# Interface edits in a minibinder designed against an Rrf2 family regulator

The target was a bacterial Rrf2 family transcriptional regulator.

Target sequence: MILSTKITYSVRALAYLALHGPAEGFLSLTQVANGEGISLNYLAHLFSRLRARGIIESVRGRRGGYRLARQPAEISLQEIIDAVDMGDFLNLNLPPEIEDQSSCRMVTDLLWTGFDRHIRHYLTGTTLASVLERAA

Starting minibinder sequence: DKDDDYVVIIIPPGESDEEIYEKLKEFVKKLAKKLKKEGVFKILQKEFVEKMYQTILLLRDILGPKEGMKIEVDVKKYEFTFEVEN

Backbone model:
């Protein structure tokens, strides 16, 4: 796994919506893209996925745009990752001959399953609100 | 001493990418030695270190530079723990 810009940019864009969005309104895709230095086309693809998961919502029209669909405290980091990374984040692809060895399986179970479980637990329990508070 | 049963890595806030990577290499090397599985770890070391490295960098990028991290393995119980320290 290579560090995913999808995840980083998604968290930055969502934080921007939380910090700069009007209480009773929306921000345009262009406003968010310019605010975070993300290309418009790339952000559109990320927002399409985030909207499909109910993390953001959109309204068409002159006063339309995007906003968070839930409070930052109700949006976990794991949900964001699942929306934009499609489950590739913590995958391990080992050569088949290594997977068949019992000694390799024991080490893989300790390191990979343990690491994966603790990271997923942390991400499930950590919210966008936590990210915003730490940025302050 | 109970230190023989554990391998620990602490990544303080603001640690450089290069220092994080080197600490992870040393962590995996120590773990392989304590588990007496150095041959297996030679095969797995690159992928595991890289996976941990990219995960830690991602978490730091999301959480901000003020966060430290701790990883600990109990080599007798085969238990892995991960903590964010602020």
């Amino acid at each position: 796994m290579i560090l995913s810009t999808k995840i980083t940019y998604s968290v930055r864009a969502l934080a921007y919506l939380a910090l700069h969005g009007p209480a009773e309104g929306f921000l345009s895709l262009t406003q968010v893209a310019n605010g975070e230095g993300i290309s418009l086309n790339y952000l559109a693809h990320l927002f399409s996925r985030l909207r499909a998961r109910g993390i953001i919502e959109s309204v068409r029209g002159r006063r339309g745009g995007y906003r968070l669909a839930r409070q930052p405290a109700e949006i976990s980091l794991q949900e964001i990752i699942d929306a934009v990374d499609m489950g590739d984040f913590l995958n391990l692809n080992l050569p088949p001959e290594i997977e068949d060895q019992s000694s390799c399986r024991m080490v893989t179970d300790l390191l990979w399953t343990g690491f994966d479980r603790h990271i997923r637990h942390y991400l499930t329990g950590t919210t966008l609100a936590s990210v915003l508070e730490r940025a302050a | 001493d109970k230190d023989d049963d554990y391998v620990v890595i602490i990544i303080p806030p603001g640690e450089s990418d290069e220092e994080i990577y080197e600490k992870l290499k040393e962590f995996v090397k120590k773990l392989a030695k304590k588990l007496k599985k150095e041959g297996v770890f030679k095969i797995l070391q690159k992928e595991f270190v890289e996976k941990m490295y990219q995960t830690i960098l991602l978490l730091r990028d999301i959480l901000g530079p003020k966060e430290g991290m701790k990883i600990e393995v109990d080599v007798k119980k085969y238990e892995f723990t991960f903590e964010v320290e602020n």

All structures and outcomes described here were predicted by a structural model and remain unverified by experiment.

## 1. Positions 48, 58 and 67

The first mutant changed the binder's F to D at position 48, L to D at position 58 and E to D at position 67, and it ranked far lower than the starting design. Originally, binder F48 lay against target L111 and W112, binder L58 against target I7 and F89, and binder E67 formed a salt bridge with target R134. The mutant could not be placed reliably on the target. Putting charges against hydrophobic patches probably did the damage, although no edit was isolated.

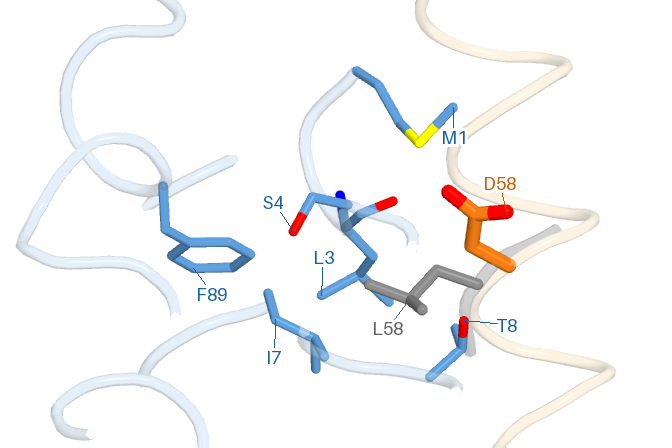
L to D at position 58 near target I7 and F89, with the old side chain gray, the new one orange and target residues blue. Here and below, any dashes link polar atoms that lie close in one sampled model; the text goes by what most predictions agree on, which may be fewer bonds.

## 2. Positions 43 and 78

Changing I to L at position 43 and Y to L at position 78 left the ranking about the same. Binder residue 43, in the second helix, still met target I98, and residue 78, in the third strand, still met target M106 and L110. Leucine apparently supplied enough nonpolar surface at both sites. The starting design remained the running best.

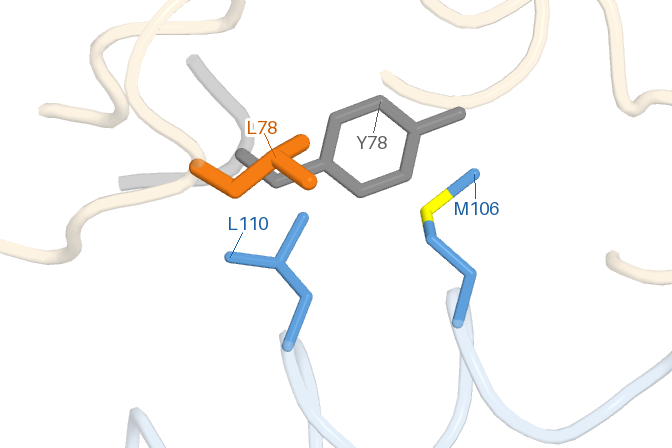
Y to L at position 78 beside target M106 and L110.

## 3. Positions 37 and 51

With K to Y at position 37 and K to N at position 51, the modelled interface deteriorated. The tyrosine gave up target M106 but gained hydrogen bonds to target T108 and the C104 backbone. Binder K51 had hydrogen-bonded to the backbone of target L90 and N91, whereas the shorter asparagine kept only the contact with target W112. Losing the lysine's reach into that loop may have outweighed the tyrosine's gains.

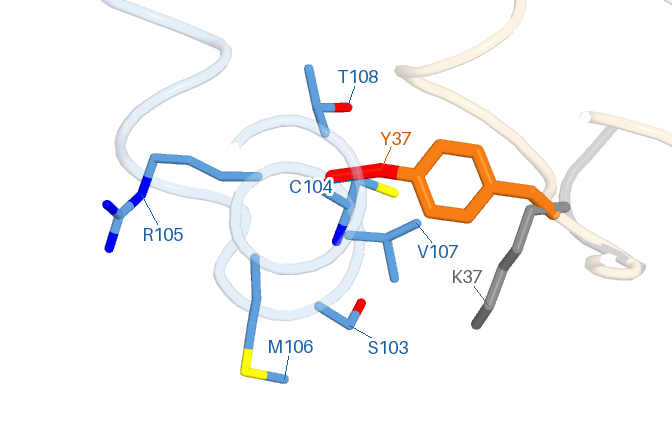
K to Y at position 37 alongside target residues S103 to T108.

## 4. Positions 41, 47 and 61

A mutant carrying F to I at position 41, E to V at position 47 and D to K at position 61 ranked about level with the running best. Binder residue 41 lost its hold on target V107 and L111. The valine rested on target P95 and W112, and the lysine on target T8, where both acidic predecessors had made only glancing contacts. Gains and losses may have cancelled.

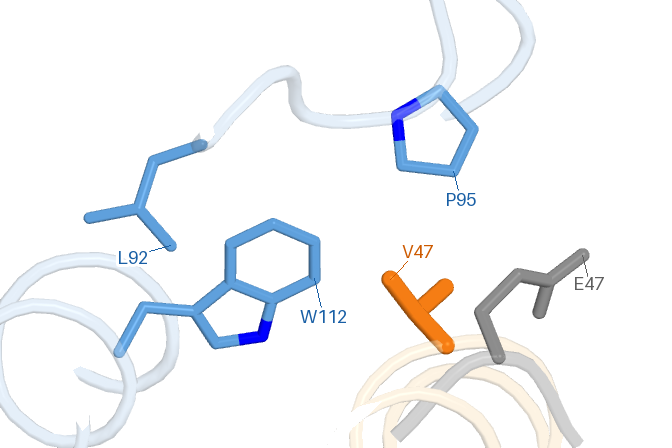
E to V at position 47 with target L92, P95 and W112.

## 5. Positions 54 and 67

Predicted binding was essentially unchanged by Q to W at position 54 and E to Q at position 67. The tryptophan kept the contact with target M1 and extended to L3, while binder Q67 replaced the salt bridge to target R134 with a hydrogen bond. The charge pair therefore seemed dispensable, unless the larger ring compensated for it.

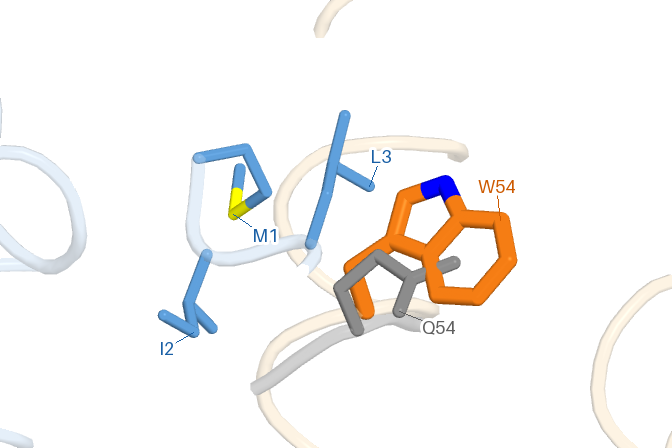
Q to W at position 54 next to target M1, I2 and L3.

## 6. Positions 54 and 57

Combining Q to H at position 54 with L to V at position 57 made no appreciable difference to the rank. Binder residue 54 shifted from target M1 to L3, and residue 57 made no lasting contact in either form. The target's N-terminus appeared to accept quite different neighbours.

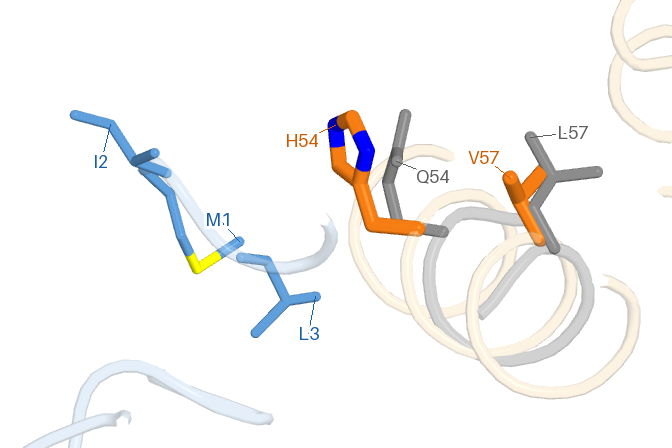
Q to H at position 54 and L to V at position 57, with target M1, I2 and L3.

## 7. Positions 51 and 63

The mutant with K to W at position 51 and L to M at position 63 was predicted to bind more weakly. The tryptophan spread across target L90, L92, W112, F115 and D116, keeping the hydrogen bond to the L90 backbone but losing that to N91. Binder residue 63 left target Y122 for T126, V131 and R134. Broader contact thus brought no benefit, perhaps because the bond to target N91 or the contact with Y122 was worth more.

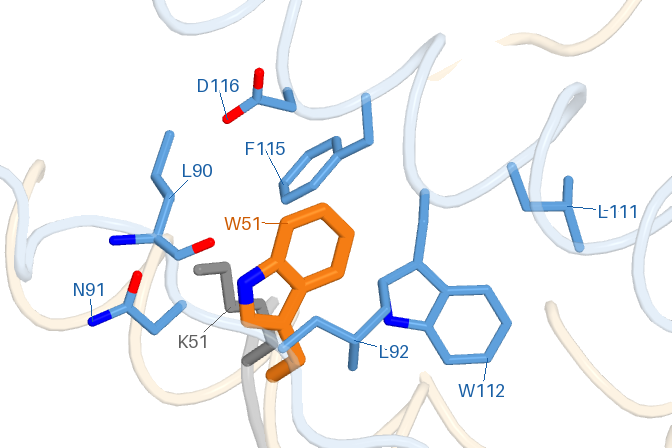
K to W at position 51 among target L90, N91, L92, W112 and F115.

## 8. Positions 51, 52 and 86

Together, K to P at position 51, M to G at position 52 and N to G at position 86 lowered the rank. The proline touched target W112 but could not donate the lysine's hydrogen bonds. The glycines removed binder M52's contact with target F115 and binder N86's faint one with target R134. Proline and glycine may also have destabilized the second helix. Every replacement of binder K51 had now lost the bond to target N91 and ranked lower, though always alongside other edits.

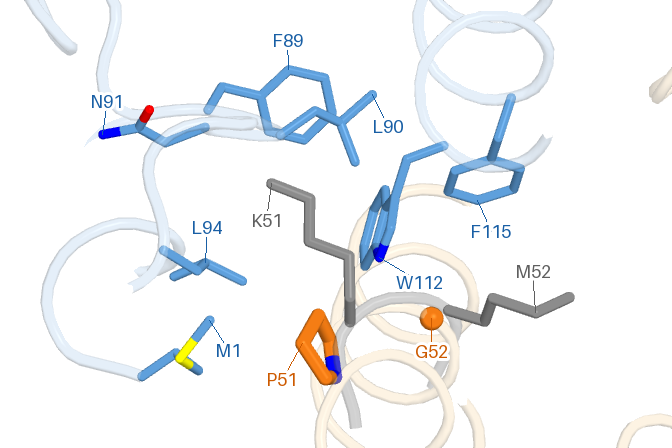
K to P at position 51 and M to G at position 52 near target L90, N91, W112 and F115.

## 9. Positions 44 and 66

After L to I at position 44 and K to I at position 66, the modelled interface was about as good as before. Binder residue 44 lost target V107 and only grazed I98 and T108, while residue 66, previously free of the target, brushed R134. Neither edit seemed decisive, and the starting design was still the running best.

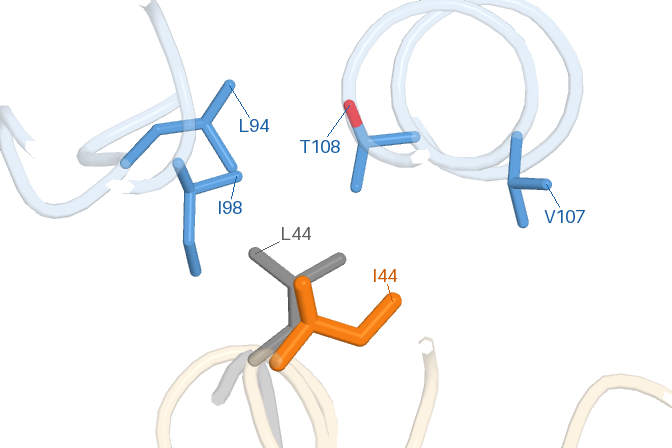
L to I at position 44 with target L94, I98, V107 and T108.

## 10. Positions 59, 62 and 80

With L to I at position 59, I to L at position 62 and F to M at position 80, the modelled interface improved. Binder residue 59 went from marginal contacts to settling against target I119, and residue 62 retained target I7, V11 and L77. Binder F80 had lain on target G114 and F115, with a backbone hydrogen bond to H118. The methionine instead met target L111 and F115 and formed a backbone-to-backbone hydrogen bond with the latter.

Binder I71, V73 and Y78 also gained contacts, suggesting that the flexible methionine let the strands sit better against the target helix. The credit could not be divided, and all three edits were carried forward.

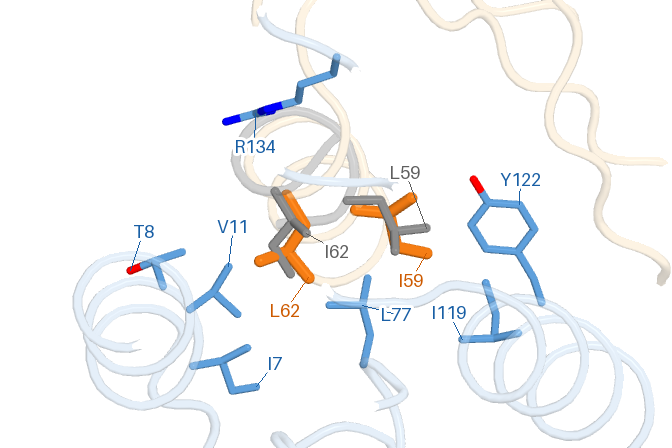
I to L at position 62 and L to I at position 59, with target I7, V11, L77 and I119.

## 11. Positions 47 and 54

Adding E to I at position 47 and Q to E at position 54 gave a mutant predicted to bind more tightly. In the running best, binder E47 only skimmed the target loop from L92 to P95, whereas isoleucine rested on L94 and P95. Binder residue 54 moved from target I2 to L3. A nonpolar side chain plausibly suited this largely hydrophobic loop; any similar benefit from valine in mutant 4 may have been masked by its companion edits. Both new edits entered the running best.

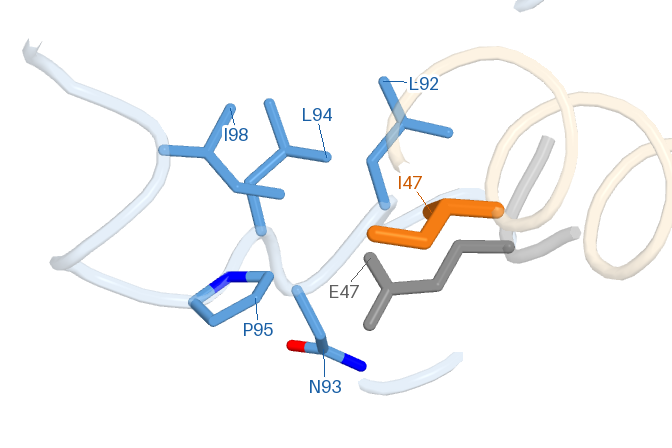
E to I at position 47 beside target L92, N93, L94 and P95.

## 12. Positions 63, 64 and 81

The next mutant, with L to D at position 63, G to I at position 64 and T to D at position 81, ranked lower. Binder residue 63 lost target Y122, and residue 81 kept only a trace of its contact with target H118. The new isoleucine reached target L77, T126 and R134, with a backbone hydrogen bond to R134, but this apparently did not offset the aspartates. As in mutant 7, leaving target Y122 accompanied a poorer result.

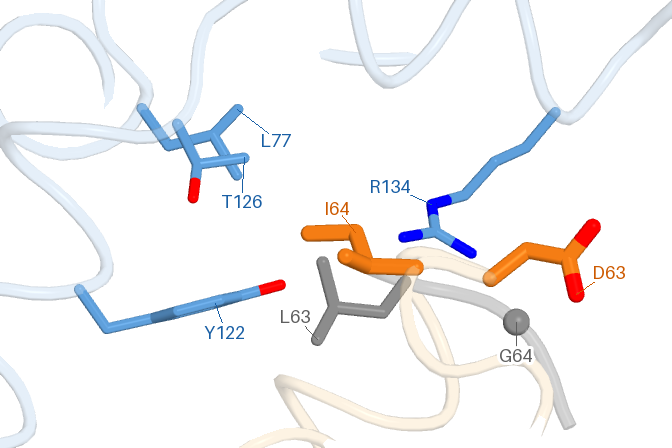
L to D at position 63 and G to I at position 64 near target L77, Y122, T126 and R134.

## 13. Positions 58, 61 and 62

Predicted binding weakened with L to F at position 58, D to G at position 61 and L to N at position 62. The phenylalanine kept target I7 and F89 and exchanged S4 for I81, while the glycine lost a slight contact with target T8. Binder L62 had nestled among target I7, T8, V11 and L77, but asparagine scarcely reached even T8. Abandoning this hydrophobic patch was a likely cause, although the bulkier ring or helix-loosening glycine could have contributed.

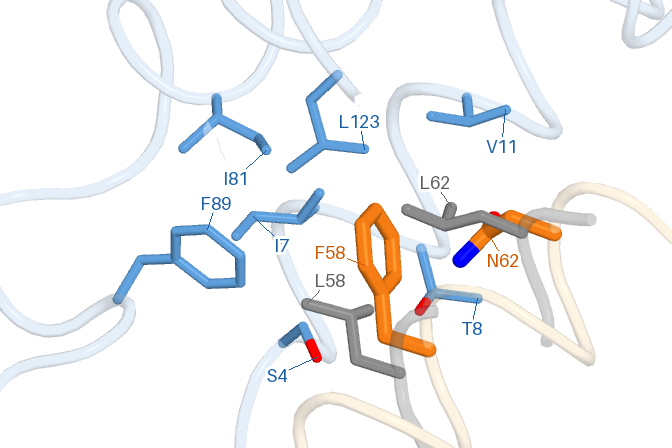
L to F at position 58 and L to N at position 62, with target I7, T8, V11, I81 and F89.

## 14. Positions 57 and 65

Changing L to M at position 57 and P to D at position 65 produced a mutant that ranked higher. Binder residue 57 only brushed target L3 before and after, and residue 65 had no stable partner on the target, so their contacts did not explain the result. Elsewhere, binder F48, M52 and L63 gained target L92, F115 and L77, respectively, while binder K37 and L44 lost contacts, hinting at an indirect shift in fit. This mutant became the running best.

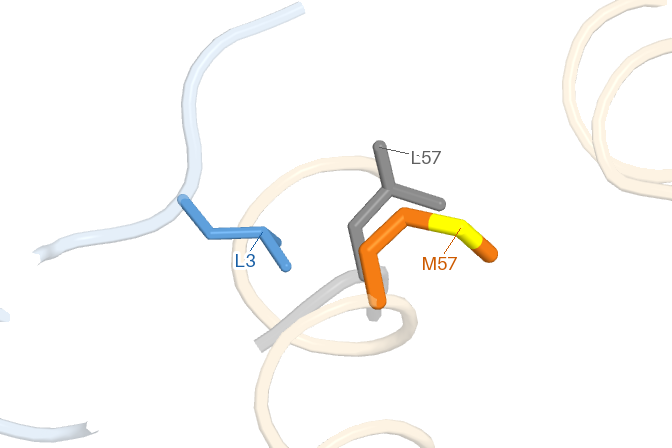
L to M at position 57 beside target L3.

## 15. Positions 5 and 42

The ranking held roughly steady with D to N at position 5 and K to E at position 42. Neither binder position engaged the target consistently before or after, which probably explained why even a charge reversal was tolerated. The edits were not retained.

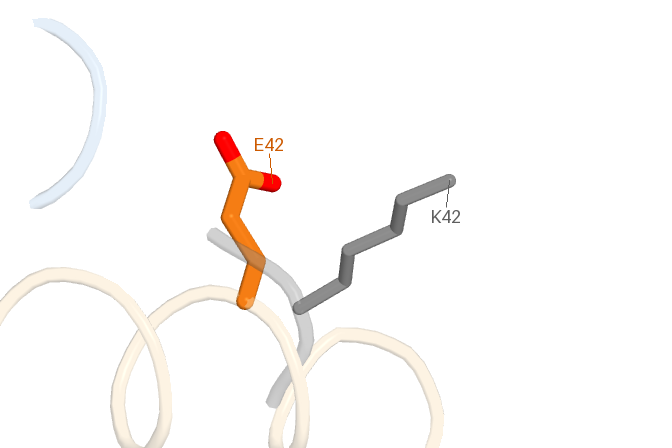
K to E at position 42, with no target residue close enough to be drawn.

## 16. Positions 16 and 55

Introducing S to P at position 16 and T to P at position 55 left predicted binding much as it was. Binder residue 16 stayed out of the interface. Binder P55 kept the threonine's contacts with target L90, F115 and I119 and added F89, a nonpolar fit that may have balanced proline's usual cost within a helix. The running best was kept.

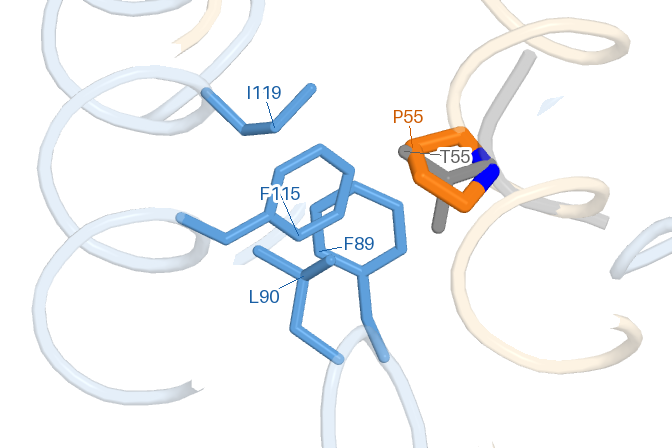
T to P at position 55 among target F89, L90, F115 and I119.

## The final design and what the predictions favored

The best design overall was mutant 14, which ranked far higher than the start and had a confidently predicted interface. Its edits, accumulated from mutants 10, 11 and 14, gave the binder I47, E54, M57, I59, L62, D65 and M80.

Final sequence: DKDDDYVVIIIPPGESDEEIYEKLKEFVKKLAKKLKKEGVFKILQKIFVEKMYETIMLIRDLLGDKEGMKIEVDVKKYEMTFEVEN

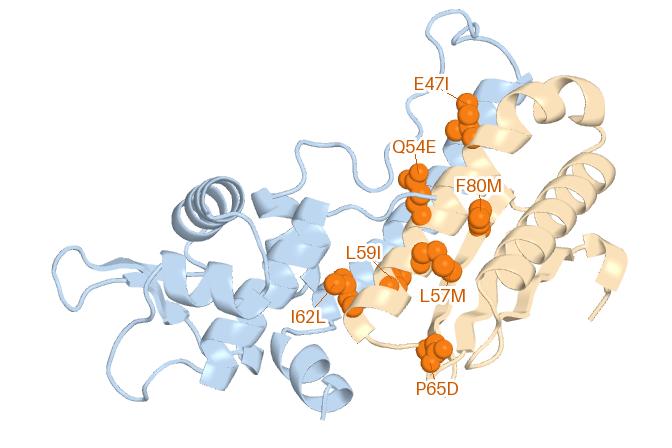
The final complex, with the target pale blue, the binder pale orange and side chains that differ from the start as orange spheres.

The predictions favored a largely hydrophobic face on the binder's second helix: I47 against target L92, L94 and P95, F48 and M52 around target W112, L58 against target I7 and F89, L62 against target V11, and L63 against target L77 and Y122. Within this face, lysine was preferred at position 51, probably because it could lie along target W112 while hydrogen-bonding to the loop backbone at N91. On the third strand, the favored binder placed a flexible, nonpolar M80 against target L111 and F115, with binder F82 and V84 covering target Y122.

Because edits always came in groups, preferences at single positions remained inferences. Binder positions 5, 16, 42 and 54 appeared tolerant, as did 43 and 78 toward leucine. The predictions argued against charged or polar replacements at binder positions 48, 58, 62 and 63, against glycine in the contact helix, and against giving up K51, even for a side chain that touched more of the target.